# Minibinder mutations at the surface of FlbD

The target is the flagellar protein FlbD from Halobacillus.

Target sequence: MITLTKLNGQPFTFNAIYIEQIQSNPDTTVTTTTGRTFLVKESERQVVEKVTRFYKEIGIVRVSDKAGEDK

Starting binder sequence: ESEAEREAREVFAFMLVELFRDGMGEAARNLLRYTFRFDEASADRMHREARPLLPPSRRAEFDRSMRRFRRLIREAANQ

This is the structural model for those sequences.
């Protein structure tokens, strides 16, 4: 899950694995695989950075959990 | 973090931004599945699996970006 910010400043959490498209026009619109859309304050780049960090954090946690098993 | 590691992250982020901007989320999500390790094996999987998800007209640029990404990963690994 990542935290995004609605245009009114209200934060919400969202499952990044469902993102299909991110476009600025000029507000950033995030479109899901199910066709839902959200307008967010974050830029395209900021959304991508949050998504990438989330996937890395999941990987870092899994790598740490398996450190003793990776021989 | 090395200079090569930082540049690799920038190239990766740029690829994702372009893919999401153009509505190629399936390819972008595929890349994200393999990013918990930035190594050559993961880069090879990303390239092999995401390439067919792209329209043919976008594959040459994707190939170029992936070659740059793999080179930077290799440089970072030589630290």
């Amino acid at each position: 899950m990542i935290t995004l910010t609605k245009l009114n400043g209200q934060p919400f959490t969202f499952n990044a694995i469902y993102i299909e498209q991110i476009q600025s026009n000029p507000d950033t619109t995030v479109t899901t695989t199910t066709g839902r859309t959200f307008l967010v304050k974050e830029s395209e780049r900021q959304v991508v950075e949050k998504v990438t960090r989330f996937y890395k954090e999941i990987g870092i946690v899994r790598v740490s959990d398996k450190a003793g098993e990776d021989k | 973090e090395s200079e090569a590691e930082r540049e690799a992250r920038e190239v990766f982020a740029f690829m994702l931004v372009e893919l999401f901007r153009d509505g190629m989320g399936e390819a972008a999500r595929n890349l994200l599945r393999y990013t918990f390790r930035f190594d050559e094996a993961s880069a090879d999987r990303m390239h092999r699996e995401a390439r067919p998800l792209l329209p043919p007209s976008r594959r040459a640029e994707f190939d170029r970006s992936m070659r740059r990404f793999r080179r930077l990963i290799r440089e970072a690994a030589n630290q």

All structures here are computer models, and every effect on binding is predicted from them rather than measured.

## Trial 1: Gly23Ala and Arg33Ser

With Gly23Ala and Arg33Ser installed, the binder is predicted to be far inferior to its parent, the starting design. In the parent, binder Gly23 sits in a loop grazing target Glu20 and Gln21, while binder Arg33, in helix 2, just reaches target Tyr55. The variant cannot be placed reliably on the target. Such light contacts do not explain the loss, and neither mutation can be singled out. Both are dropped.

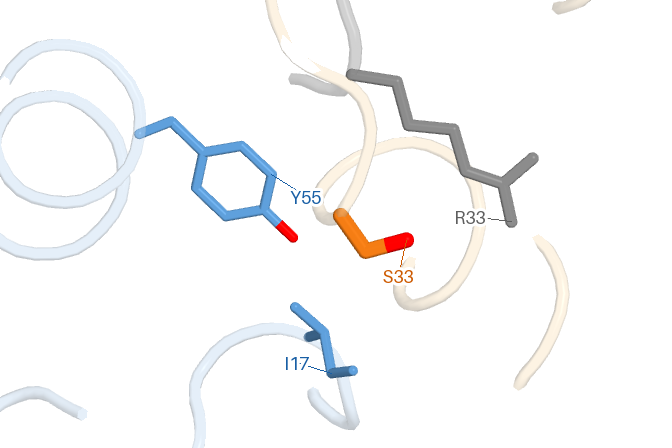
Arg33Ser overlaid on the parent's pose near target Ile17 and Tyr55, with the old side chain gray, the new one orange and target residues blue. Each close-up shows one of several predicted models, with close polar atoms joined by dashes; the text counts only contacts that most of the models share.

## Trial 2: Phe12Leu

In the modelled complex, the Phe12Leu variant binds far less favorably than the parent. Binder Phe12, in helix 1, has no consistent target contact, yet the leucine variant lacks a dependable binding position. The ring may support the binder's own fold, though the contacts cannot show this. Phe12 stays.

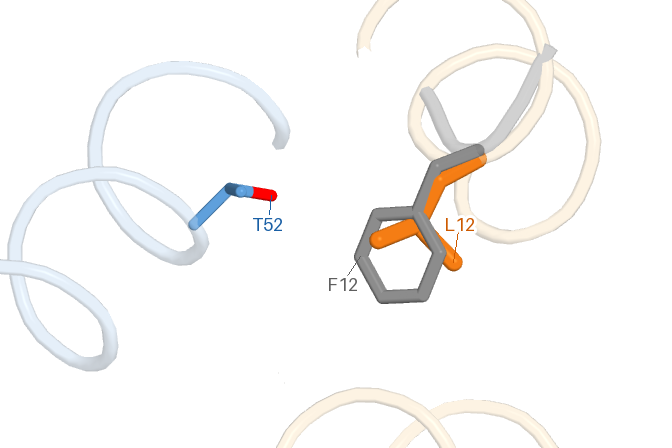
Phe12Leu overlaid on the parent's pose, with target Thr52.

## Trial 3: Gly23Arg

For Gly23Arg, predicted binding is far lower. Binder Gly23 only brushes target Glu20 and Gln21, and with arginine there no clear docking emerges. Glycine fits tight spaces and unusual backbone angles, and a loop that needs either property would also account for the alanine variant in trial 1. The parent is kept.

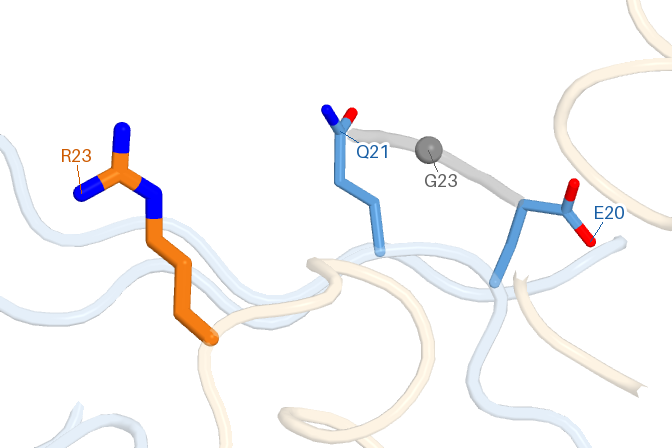
Gly23Arg overlaid on the parent's pose, beside target Glu20 and Gln21.

## Trial 4: Leu16Gln

Computed affinity after Leu16Gln stands far below that of the parent. Binder Leu16, in helix 1, rests against target Val48, whereas the variant's placement is uncertain. A polar amide is probably a poor substitute in this hydrophobic contact, since valine's side chain offers it no hydrogen bond. Leucine is retained.

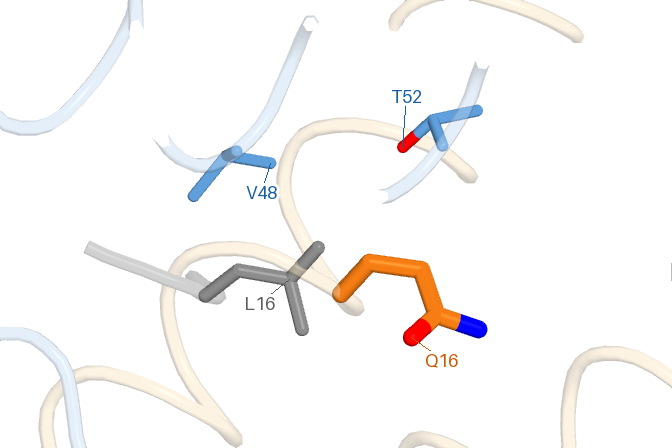
Leu16Gln with target Val48 and Thr52.

## Trial 5: Arg21Ile

Note that Arg21Ile is expected to weaken the complex greatly. Binder Arg21, in helix 1, makes a salt bridge with target Glu44 and a backbone hydrogen bond to target Gln21. Isoleucine has neither the charge nor the reach for that bridge, which may be why the variant has no well-defined binding mode. The mutation is discarded.

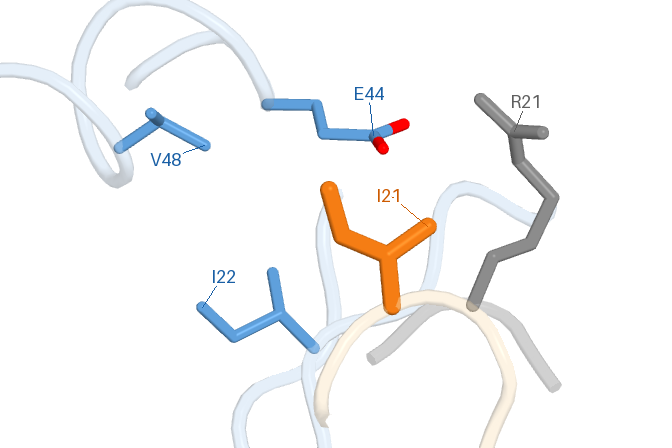
Arg21Ile with target Ile22, Glu44 and Val48.

## Trial 6: Phe20Trp

With Phe20Trp installed, the design is predicted to be a much poorer binder. Binder Phe20, in helix 1, lies against target Ile19 and Ile22, and its backbone hydrogen-bonds to that of Ile22, a strand residue. The variant gives no trustworthy arrangement. Tryptophan's double ring is plausibly too large to fit while the backbones stay paired. The parent stands.

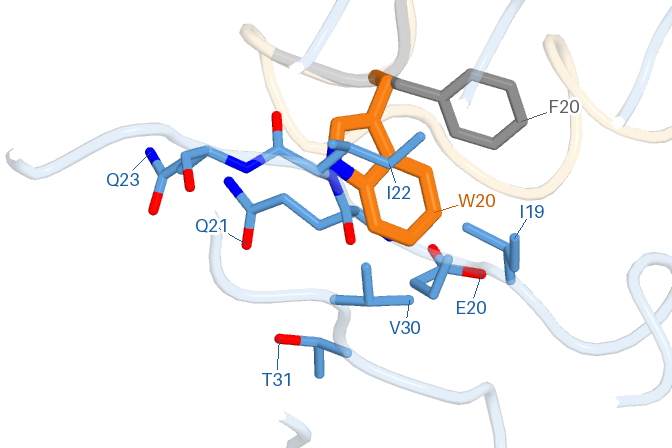
Phe20Trp overlaid on the parent's pose, with target Ile19 through Gln23, Val30 and Thr31.

## Trial 7: Phe20Glu

Modelled with the target, the Phe20Glu variant binds much less favorably than the parent. The binder ring that met target Ile19 and Ile22 becomes a carboxylate, and the docking becomes uncertain. Burying a charge against isoleucines is likely costly, and nearby target Glu20 may repel it. Glutamate is not adopted.

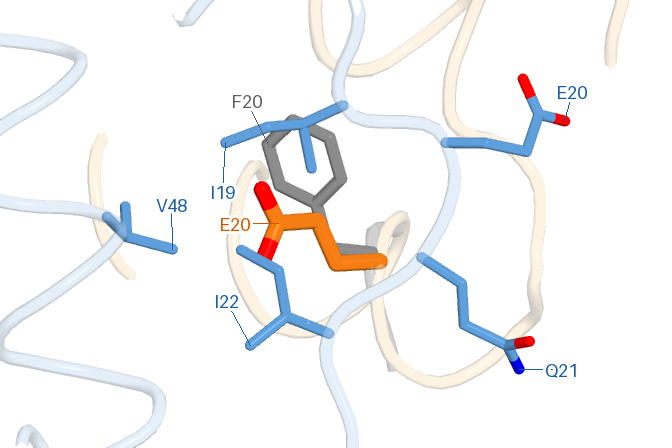
Phe20Glu overlaid on the parent's pose, with target Ile19 through Ile22 and Val48.

## Trial 8: Phe20Gly and Gly25Arg

For Phe20Gly with Gly25Arg, computed binding is far lower, and no reliable complex results. The first mutation removes the binder's ring from target Ile19 and Ile22. The second adds a long side chain in helix 2, where binder Gly25 makes a backbone-to-backbone hydrogen bond with target Glu20. Lost packing, crowding or both could be responsible. Neither mutation is kept.

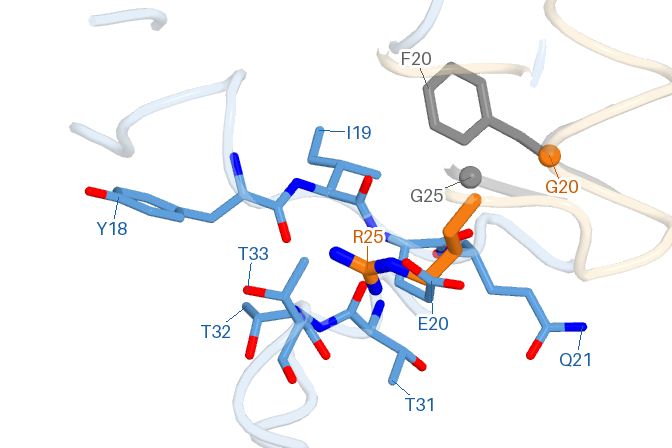
Phe20Gly and Gly25Arg overlaid on the parent's pose, with target Tyr18 through Gln21 and Thr31 through Thr33.

## Trial 9: Arg21Val

Predicted affinity after Arg21Val falls far below the parent's. Like isoleucine, valine cannot replace the salt bridge from binder Arg21 to target Glu44, and again the binder has no settled position. Both substitutes also branch near the backbone, which helices disfavor, so charge may be only part of the cause. Arg21 stays.

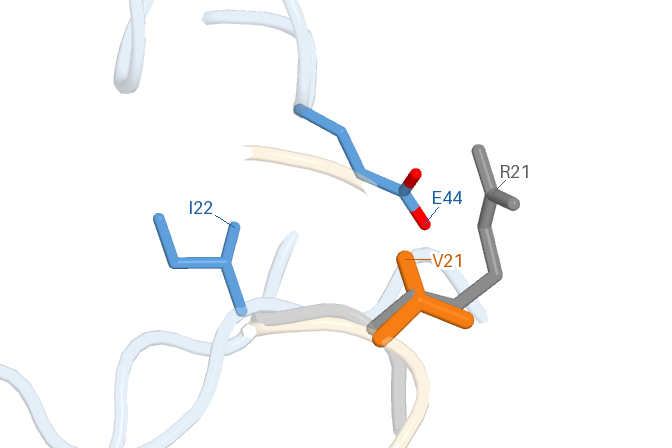
Arg21Val overlaid on the parent's pose, with target Ile22 and Glu44.

## Trial 10: Glu10Asp and Leu32His

Together, Glu10Asp and Leu32His are expected to weaken the complex severely. Binder Glu10, in helix 1, has no persistent target contact, while binder Leu32, in helix 2, nestles against target Thr52 and Tyr55. The variant's contacts cannot be assigned. Putting polar histidine into a packed site is the likelier cause, but the pair does not isolate it. The parent is unchanged.

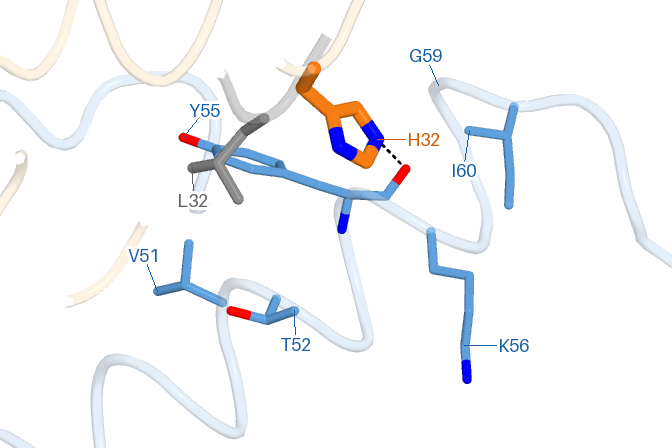
Leu32His with target residues including Val51, Thr52, Tyr55 and Lys56.

## Trial 11: Phe14Asp

With Phe14Asp installed, the binder is predicted to be far superior. Binder Phe14, in helix 1, has no steady partner on the target, but aspartate forms a salt bridge with target Arg45. Binder Val17 now also leans on Arg45, although binder Arg29 loses its packing against target Ile17. The gain probably comes from exchanging a ring unused at the interface for a complementary charge. This variant becomes the parent.

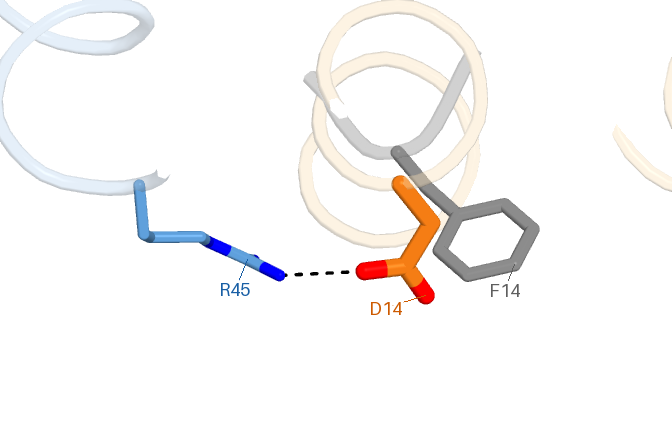
Phe14Asp with target Arg45.

## Trial 12: Asp22Gln

In the modelled complex, the Asp22Gln variant binds about as favorably as the parent. Either side chain at this helix 1 position only skims target Gln21, which suggests that its charge matters little. Elsewhere, binder Thr35 gains contact with target Lys56, and binder Arg21 loses a backbone hydrogen bond with target Ile22. These shifts may offset each other. The parent keeps Asp22.

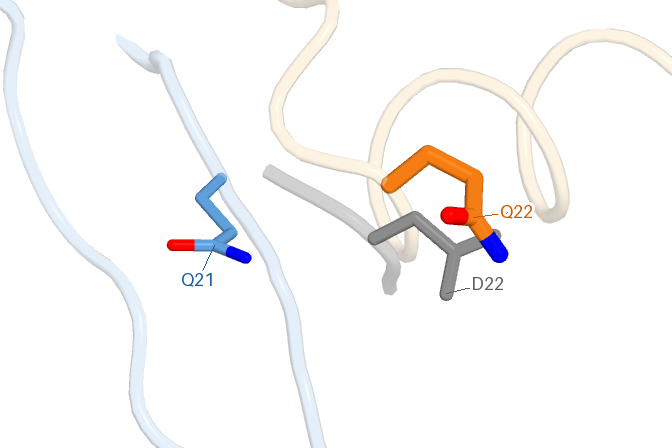
Asp22Gln with target Gln21.

## Trial 13: Val17Lys

For Val17Lys, predicted binding is lower. Binder Val17, in helix 1, fits against target Arg45 and Val48, whereas lysine makes only glancing contact with target Glu44 and Val48. The salt bridge from binder Asp14 to target Arg45 also disappears. A positive charge beside Arg45 seems to disturb both the packing and the neighboring ion pair. Valine is retained.

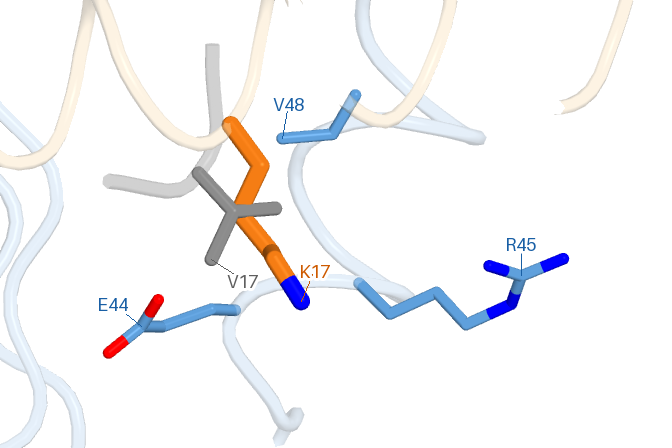
Val17Lys with target Glu44, Arg45 and Val48.

## Trial 14: Phe20Tyr and Arg33Ile

Computed affinity after Phe20Tyr and Arg33Ile stands far above that of the parent. Binder Tyr20 preserves what phenylalanine does in the parent, touching target Ile19, Glu20 and Ile22 and pairing its backbone with Ile22. Binder Ile33 packs against target Tyr55, which arginine scarcely reached, and binder Thr35 gains contact with target Lys56.

Better hydrophobic packing on the target helix is a plausible explanation, but neither mutation is tested alone, so the credit belongs to the pair. Both join Asp14 in the new parent.

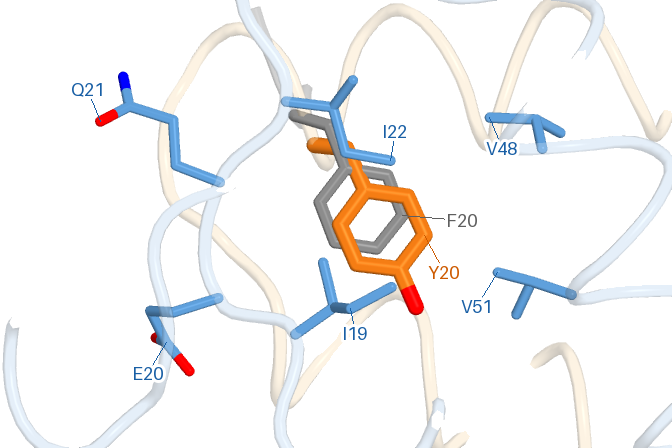
Phe20Tyr with target Ile19 through Ile22, Val48 and Val51.

## Trial 15: Gly25Trp and Phe36Gln

Note that Gly25Trp with Phe36Gln is expected to weaken the complex greatly. In the parent, binder Gly25 bonds to the backbone of target Glu20, and binder Phe36, in a loop, covers target Gly59 and Val63. The variant has no convincing placement. Tryptophan may obstruct the close backbone approach, and glutamine may suit the nonpolar patch poorly, but their effects cannot be separated. Both are dropped.

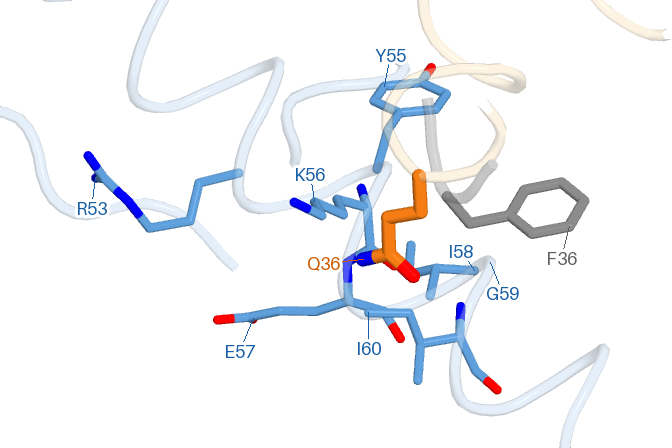
Phe36Gln overlaid on the parent's pose, with target Arg53 and Tyr55 through Ile60.

## Trial 16: Gly25Leu and Phe36Leu

With Gly25Leu and Phe36Leu installed, the binder is predicted to be far inferior, and its position on the target is again unresolved. Keeping binder residue 36 hydrophobic for target Gly59 and Val63 is therefore not enough in this pair. Every variant replacing binder Gly25 fares badly, suggesting little room near target Glu20, but each also carries another interface mutation. The parent stands.

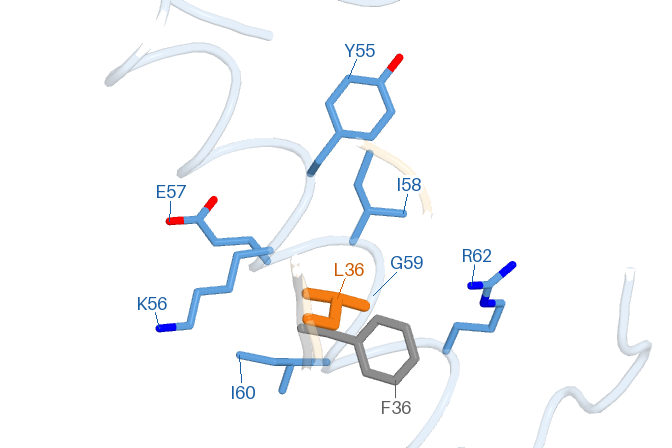
Phe36Leu overlaid on the parent's pose, with target Tyr55 through Ile60 and Arg62.

## Trial 17: Leu16Gln in the current parent

Modelled with the target, this Leu16Gln variant binds less favorably than the parent. Glutamine still meets target Val48, but binder Leu32 loses contact with target Val51, binder Ile33 loses target Tyr55, and binder Thr35 loses its hydrogen bond to the backbone of target Lys56. The penalty is milder than in trial 4, perhaps because the mutations adopted since then help hold the binder in place. Leu16 stays.

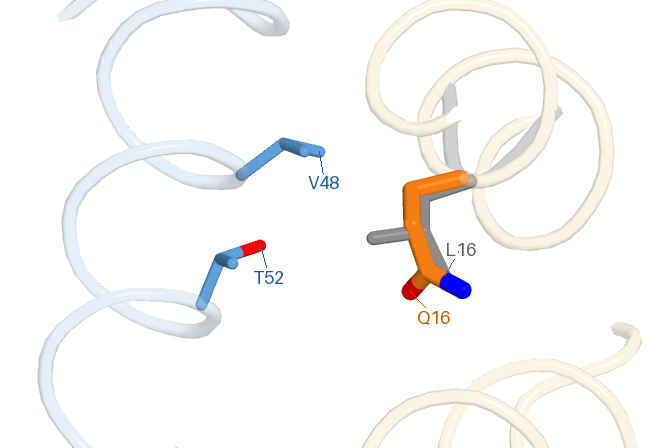
Leu16Gln with target Val48 and Thr52.

## Trial 18: Leu16Phe

For Leu16Phe, computed binding is far lower. Binder Leu16 sits against target Val48, while the phenylalanine variant cannot be docked with confidence. Taken with the glutamine results, this suggests that the site selects for shape as well as hydrophobicity, and that a rigid ring is too bulky. The parent is kept.

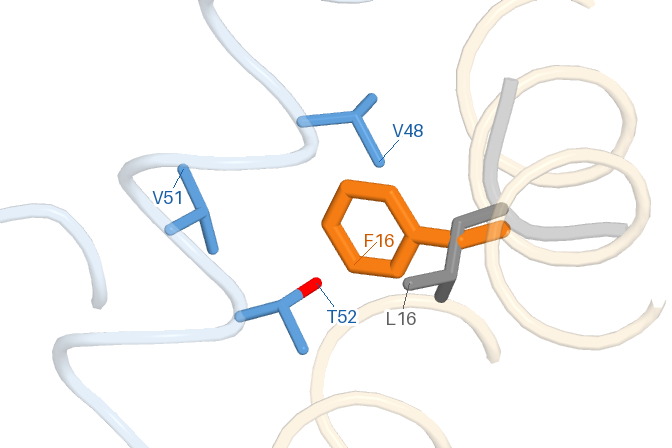
Leu16Phe overlaid on the parent's pose, with target Val48, Val51 and Thr52.

## What FlbD wants from a binder

The best design overall is that of trial 14. It carries Phe14Asp, Phe20Tyr and Arg33Ile, has a confidently modelled interface, and is predicted to bind far better than the start.

Final binder sequence: ESEAEREAREVFADMLVELYRDGMGEAARNLLIYTFRFDEASADRMHREARPLLPPSRRAEFDRSMRRFRRLIREAANQ

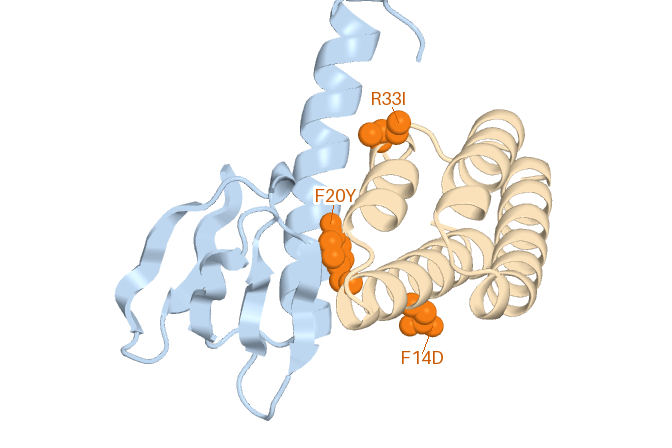
The whole final complex, with the target pale blue, the binder pale orange and the side chains of binder Asp14, Tyr20 and Ile33 as orange spheres.

Around the target strand, the predictions favor backbone pairing supported by side chains. Binder position 20 suits tyrosine or phenylalanine against target Ile19 and Ile22, while tryptophan and glutamate are disfavored. Binder Gly25 pairs with the backbone of target Glu20. Binder Arg29, never varied, forms a salt bridge with that glutamate and hydrogen-bonds to the backbones of target Ile17 and Ile19. Glycine is the favored choice at binder positions 23 and 25, though the evidence for 25 comes only from paired mutations.

At the charged end of the target helix, the predictions favor complementary charges: binder Arg21 for target Glu44 and binder Asp14 for target Arg45, with binder Ala13 and Val17 packed against Arg45. They disfavor isoleucine or valine at binder position 21 and lysine at 17.

Farther along that helix, they favor well-fitted, mostly nonpolar side chains. Binder Leu16 and Val17 meet target Val48, binder Leu32 covers target Val51, Thr52 and Tyr55, and binder Ile33 joins it on Tyr55. Binder Thr35 meets target Thr52 and Lys56, and binder Phe36 lies over target Gly59 and Val63. Support for binder positions 32, 33 and 36 rests on paired mutations, and Thr35 is untested. The predictions argue against a polar or bulkier residue at binder position 16, and against trading binder Phe12 for leucine, even though it makes no steady contact with the target.